# Tuning a minibinder against a nucleotidyltransferase

The target is a nucleotidyltransferase from Pseudomonadota, or possibly one domain of it: MRPSVAINLKRAAVRELANRFHTANPRIFGSVLHGTDQDGSDLDVLVDALPGTTLFDLGGLQAELEDLLGVRVDVLTPGDLPPKIRDRVLAEAQPV

The starting design is an 87-residue minibinder: PTPLEQLESLIEMLDVIAEAYLEMPKMDPKVADALRRSNRIRLPYIQIYLEDIEREGGPFSEEAKEAIRELKRLIAEYKEIYKDPGQ

Structure prediction before any mutation:
């Protein structure tokens, strides 16, 4: 299934999972944002880590999103991105 | 941030990645697999950040030069540690 189709069916559930794992502002970027995603493409999700967010929270969120959506998901935070890439991604990313 | 502050930030990111690797045997295998995949993505981003700092941030103090050398060594080591050991 294309990641864009999967996410559109499950937007509210994605927001709920992000909240449950102590993250905020789930956003999409990359190929899904631009409509160039294909079967087998990853879904790129950007979240803000709230104070106290742990490795278990981020890994758990990624695992649960993959189960929910049936596609591979990459969960990143703005701090994971080099500044030049970060600025571009933050400017173009779309809320879930 | 100054070049040295940016280099220190990269060191902190690598420390988190190394700590995650040590914790993976204790995690739910599904969670550990997901985190391994995401950290494999983070390492190239750290390398790009370091390359940008090197290209744009000089001249460097001896302390900053030493940090750059250490970061390059650690990035290479951690990419090896996080390699997919096979299917």
């Amino acid at each position: 299934m294309r990641p864009s189709v999967a996410i559109n069916l499950k937007r509210a559930a994605v927001r709920e999972l992000a909240n449950r794992f102590h993250t905020a502002n789930p956003r999409i970027f990359g190929s899904v944002l631009h409509g160039t995603d294909q079967d087998g493409s990853d879904l790129d999700v950007l979240v803000d880590a709230l104070p106290g967010t742990t490795l278990f929270d981020l890994g758990g969120l990624q695992a649960e999103l993959e189960d929910l959506l049936g596609v591979r998901v990459d969960v990143l935070t703005p701090g994971d991105l080099p500044p030049k890439i970060r600025d571009r991604v933050l400017a173009e990313a779309q809320p879930v | 941030p100054t070049p040295l502050e940016q280099l220190e930030s990269l060191i902190e990111m690598l420390d988190v990645i190394a700590e995650a690797y040590l914790e993976m045997p204790k995690m739910d295998p599904k969670v550990a697999d997901a985190l391994r995949r995401s950290n494999r993505i983070r390492l190239p981003y750290i390398q790009i950040y370091l390359e940008d700092i090197e290209r744009e941030g000089g001249p460097f103090s001896e302390e900053a030069k030493e940090a750059i050398r250490e970061l390059k060594r650690l990035i290479a080591e951690y990419k090896e540690i996080y390699k997919d050991p096979g299917q």

The target site runs from a helix bearing hydrophobic L55 and F56, flat G59 and G60, polar Q62 and acidic E66 and D67, across the V73–L76 strand, to a patch spanning G79–I85. The binder meets it mainly through helix 2.

All structures and binding outcomes here are predictions, with no measured affinities behind them. Each step alters the parent sequence, meaning the best design so far.

## 1. L35V

L35, on binder helix 2, rests against target L55. Shortening it to valine is predicted to diminish binding. No reliable pose emerges; in this parent sequence, leucine's extra reach may be needed, and it stays.

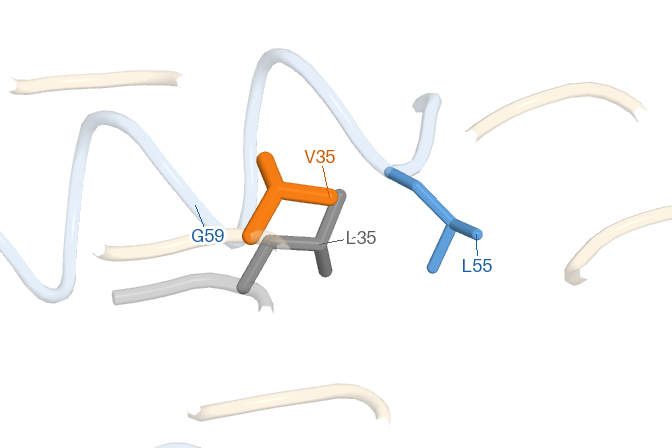
L35V near target L55 and G59, with the old side chain gray, the new one orange and target residues blue. Dashes in these pictures mark polar contacts in a single prediction; the description keeps to bonds found in a majority of the models.

## 2. A34G

Binder A34 touches target Q62 and A63, and its backbone hydrogen-bonds to Q62. Glycine diminishes predicted binding and leaves the placement uncertain. Losing the methyl group probably costs both packing and helix stability, so alanine remains.

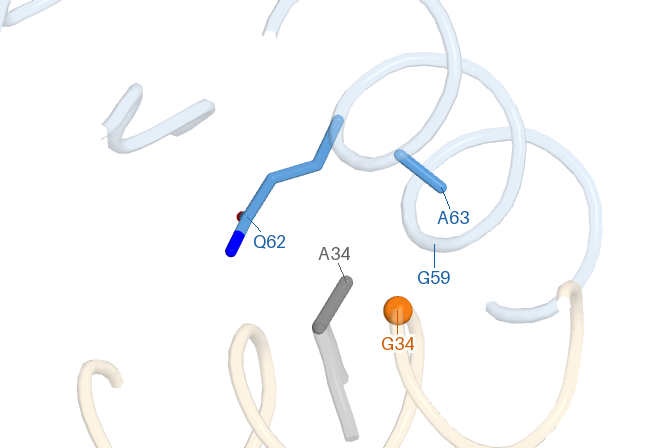
A34G beside target G59, Q62 and A63.

## 3. M27R and S38R

The binder's loop residue M27 lies against target F56, while S38 on helix 2 grazes target Q62 and V75. The two arginines are predicted to diminish binding sharply and are dropped. The complex is unresolved. Long, charged side chains could suit either spot poorly, but their effects cannot be separated.

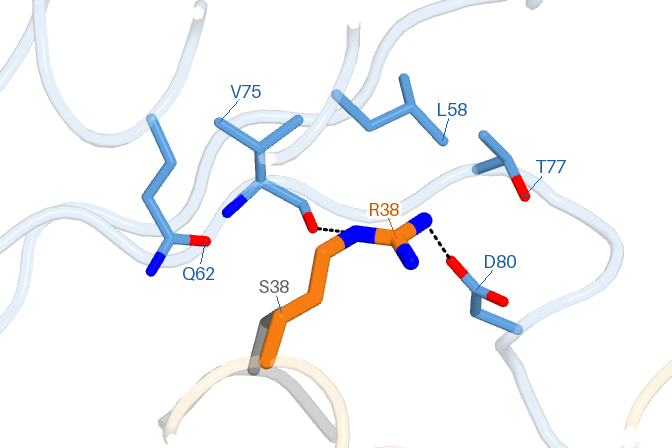
S38R among target L58, Q62, V75, T77 and D80.

## 4. E56W

Binder E56, late in helix 2, forms a salt bridge with target K84. With tryptophan, predicted binding diminishes. There is no dependable pose, though the lost charge pairing is a plausible cause. Glutamate stays.

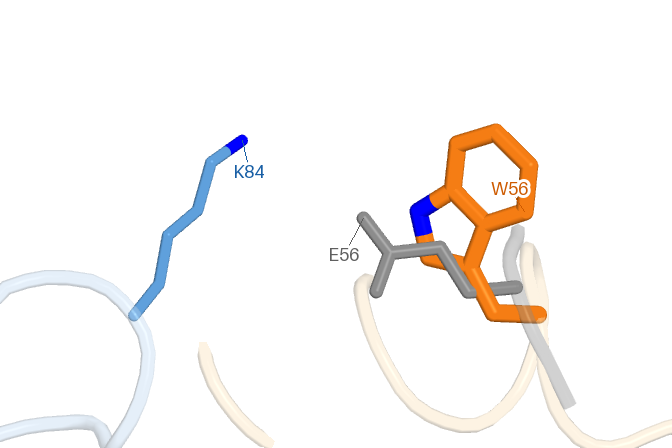
E56W opposite target K84.

## 5. K30A

Early in helix 2, binder K30 contacts target A63 and forms a salt bridge with target D67. Alanine is expected to diminish binding. The resulting geometry is unclear, but a methyl group offers neither lysine's reach nor its charge, which may explain the result. K30 is retained.

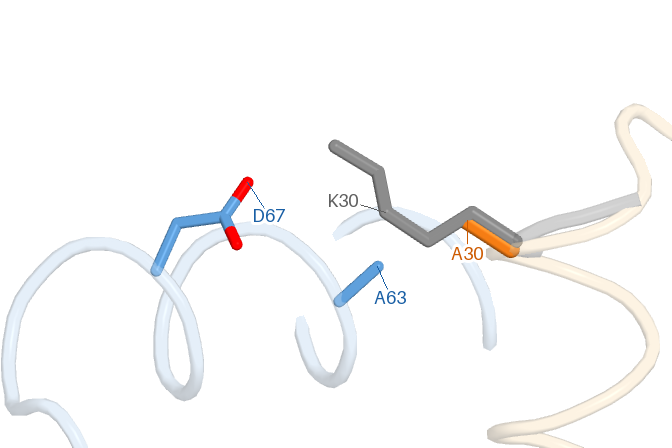
K30A near target A63 and D67.

## 6. I41L and E56Y

Binder I41 sits midway along helix 2, against target D74 and L76, and binder E56 pairs with target K84. Together these changes greatly diminish predicted binding, and neither is kept. No trustworthy pose results. Removing the charge at 56 may hurt again, while leucine's share is unknown.

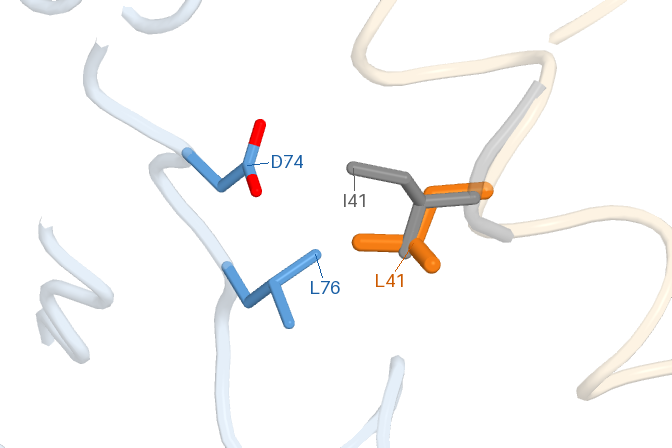
I41L beside target D74 and L76.

## 7. R37K and R42T

On binder helix 2, R37 pairs with target E66 but also touches the target's like-charged R72. Binder R42 contacts target L76, hydrogen-bonds to the V75 backbone and forms a salt bridge with D80. Predicted binding is about unchanged, so the parent sequence stands.

The binder adopts a different pose, with K37 pairing with target D74 and T42 skimming target P82 and I85. The new arrangement may offset the lost bonds.

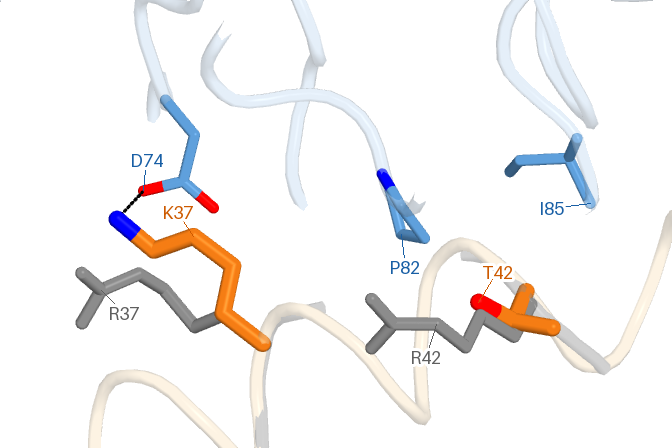
R42T and R37K with target D74, P82 and I85, the old binder overlaid on the new pose.

## 8. A20M

A20, on binder helix 1, only brushes target L55. Methionine leaves predicted binding much the same and is not adopted. It reaches target L55 and F56, but binder V31 loses contact with target G59, and binder R40 nears the target's positive R72. These effects may cancel.

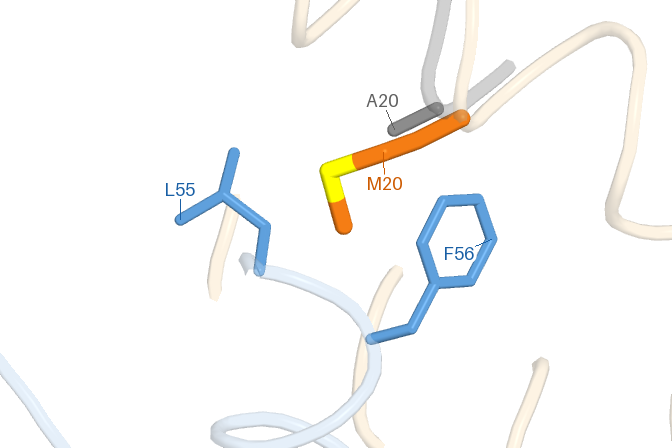
A20M beside target L55 and F56.

## 9. A20W

The same alanine, at the edge of target L55, now becomes tryptophan. This is predicted to diminish binding, so A20 remains. No clear pose forms; perhaps a rigid double ring cannot fit where flexible methionine can.

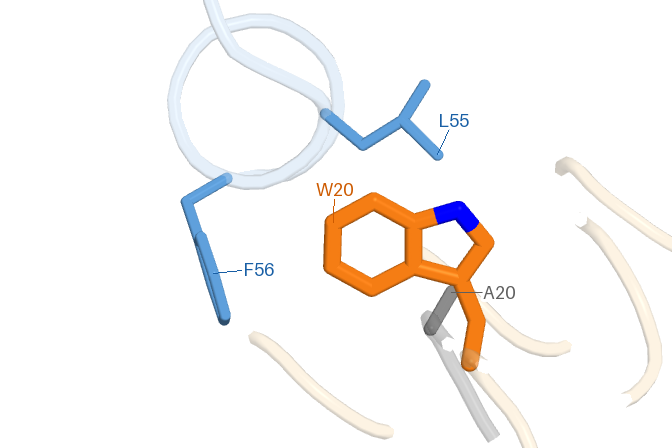
A20W near target L55 and F56.

## 10. K30Y

Tyrosine replaces the binder lysine that meets target A63 and D67. Predicted binding diminishes, and the change is discarded. Y30 touches target A63 and hydrogen-bonds to its backbone, but the salt bridge is gone. Binder V31 also loses its packing against target G59 and G60, as does binder A34 against target Q62. The new bond apparently cannot repay these losses.

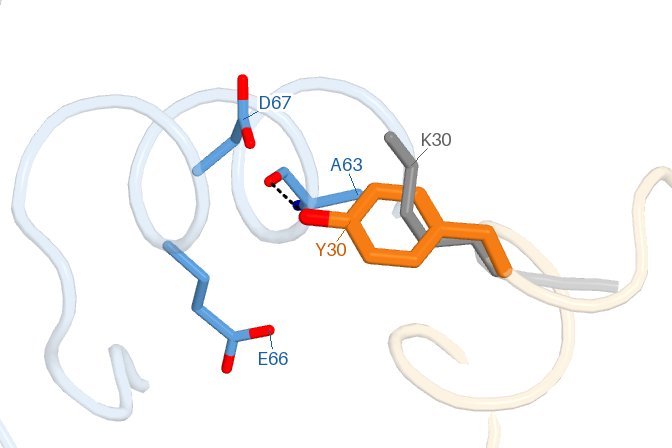
K30Y with target A63, E66 and D67.

## 11. K30M and A34S

Binder K30 pairs with target D67, while A34, a turn away, nestles against target Q62 and A63. This combination is predicted to diminish binding and is set aside. The docking is uncertain. Either the missing charge or a hydroxyl in a snug spot could be responsible.

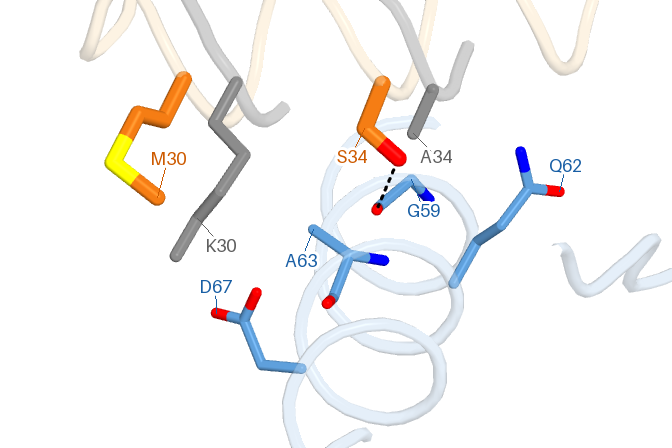
A34S and K30M facing target G59, Q62, A63 and D67.

## 12. A18G and S38T

A18, on binder helix 1, has no consistent target contact, and binder S38 lightly touches target Q62 and V75. The pair is predicted to boost binding, and both changes enter the parent sequence.

T38 hydrogen-bonds to target Q62 and meets target L76, although binder K30 gives up packing against target A63 and D67. G18 still makes no lasting contact. Threonine's hydroxyl and added methyl offer the likelier explanation, but neither change is tested alone.

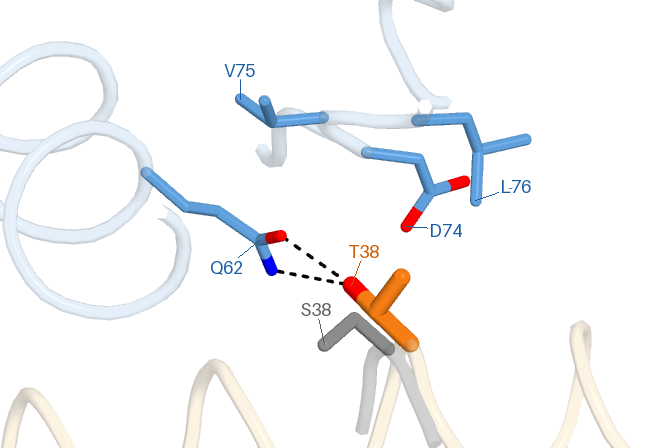
S38T among target Q62, D74, V75 and L76.

## 13. T38I

Binder T38, bonded to target Q62 and touching L76, becomes isoleucine. Predicted binding diminishes steeply, with no convincing pose. Isoleucine is larger and lacks the hydroxyl that serine and threonine share, suggesting that this spot needs something small and polar. T38 stays.

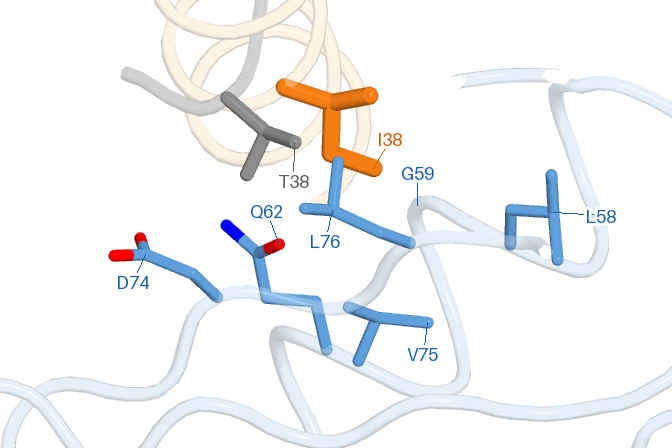
T38I amid target L58, G59, Q62, D74, V75 and L76.

## 14. I41K and Y45E

Binder I41 now touches target D74, while Y45, a turn further on, covers target L81, P82 and I85. These changes are predicted to diminish binding severely and are dropped.

In a shifted pose, K41 forms salt bridges with target D42 and D74, but E45 finds no stable partner. Binder P1 and S9 reach target P83, and binder M13 reaches target D80, while binder V16 and I48 leave target L55 and P82, respectively. The new contacts probably cannot replace the lost hydrophobic packing.

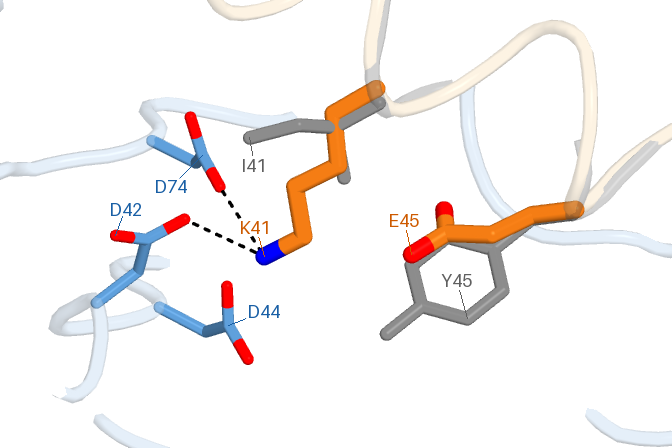
I41K and Y45E with target D42, D44 and D74, the old binder overlaid on the new pose.

## 15. L35F

Binder L35 currently contacts target L55 and G59. Phenylalanine strongly diminishes predicted binding and is not kept. No reliable structure shows why, but the ring may be too bulky between closely set helices.

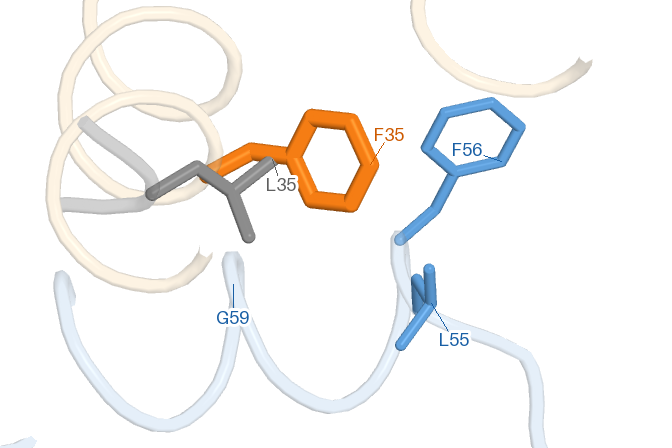
L35F near target L55, F56 and G59.

## 16. Y49H

Y49, on binder helix 2, leans on target P82 and P83. Histidine is predicted to boost binding and is carried forward. Its smaller ring meets the same prolines, so the contacts do not explain the gain.

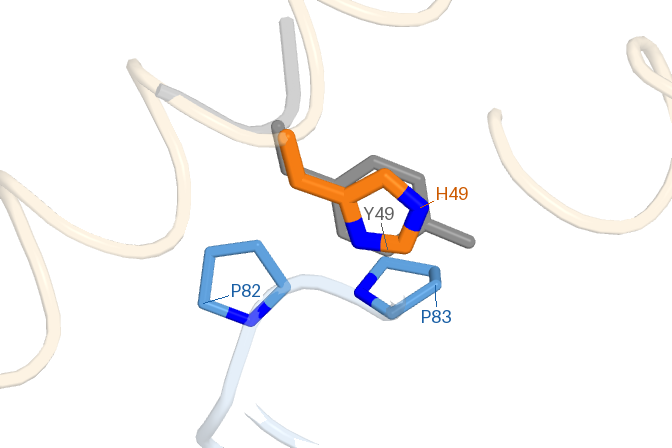
Y49H beside target P82 and P83.

## 17. M13Q

M13, on binder helix 1, just reaches target G79 and D80. Predicted binding holds roughly steady with glutamine, which grazes only G79. The position seems peripheral, and methionine remains.

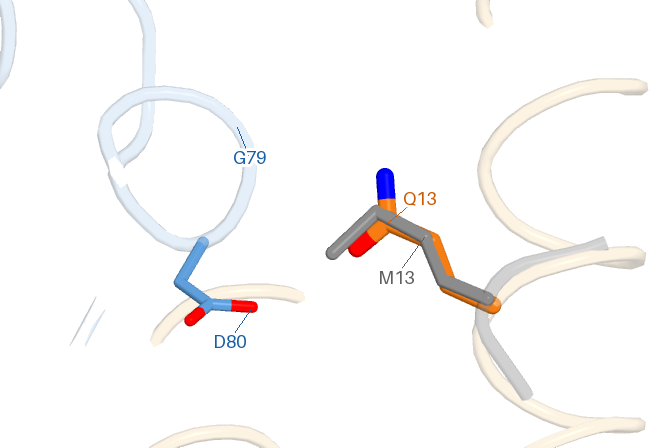
M13Q near target G79 and D80.

## 18. L35V

Binder L35, against target L55 and G59, becomes valine again, now alongside G18, T38 and H49. This time the change is predicted to boost binding, and it is kept.

V35 contacts target L55 and F56. Binder A20 and M24 gain contact with target F56, and binder A34 with target G59, while binder R42 loses its hydrogen bond to target V75. Valine may let the helices settle closer. The contrast with step 1 implies that the benefit depends on one or more of the intervening changes.

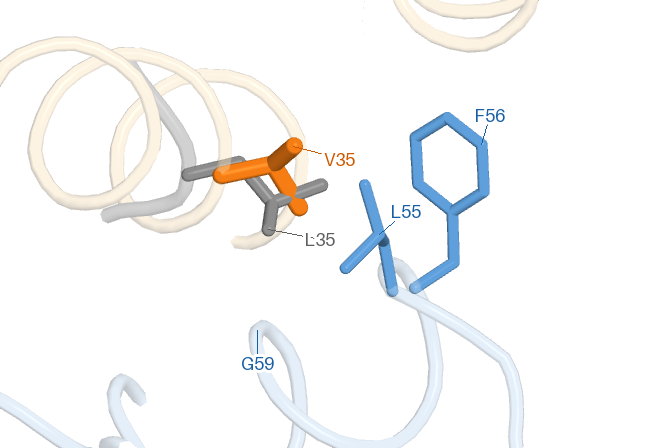
L35V with target L55, F56 and G59.

## The resulting design

The best design combines A18G, L35V, S38T and Y49H, which together are predicted to boost binding greatly over the start: PTPLEQLESLIEMLDVIGEAYLEMPKMDPKVADAVRRTNRIRLPYIQIHLEDIEREGGPFSEEAKEAIRELKRLIAEYKEIYKDPGQ

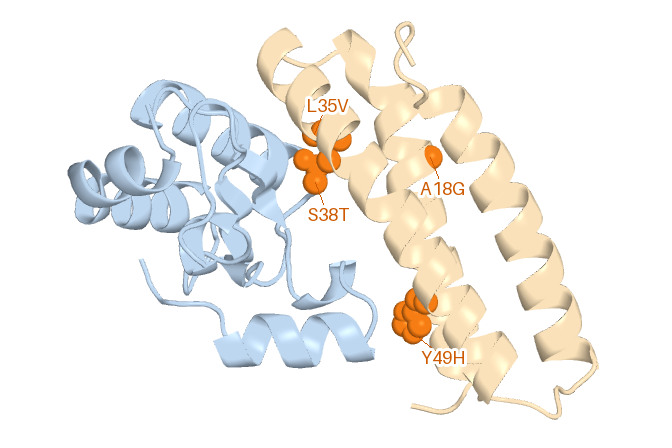
The final complex, with the target pale blue, the binder pale orange and side chains that differ from the start as orange spheres.

## What this target wants

The predictions favor a hydrophobic cover over target L55 and F56, supplied by binder V16, A20, M24, M27, V31 and V35. Compact side chains suit this region: alanine at 34, and valine at 35 once the other retained changes are present. Tryptophan at 20, glycine at 34 and phenylalanine at 35 are best avoided.

In the middle, they favor a small hydroxyl-bearing residue at binder 38 for target Q62, with threonine in the best design, and hydrophobic I41 against the target strand. Binder Y45, I48 and H49 supply rings and nonpolar surface around target P82. Placing charges at 41 and 45 together is strongly disfavored.

Charges fit where they have partners: binder K30 with target D67, and binder E56 with target K84. Every variant removing either diminishes predicted binding. Binder R37 and R42 pair with target E66 and D80 but appear more replaceable. Overall, the predictions favor keeping the outer salt bridges and refining the fit between them with modest changes in size.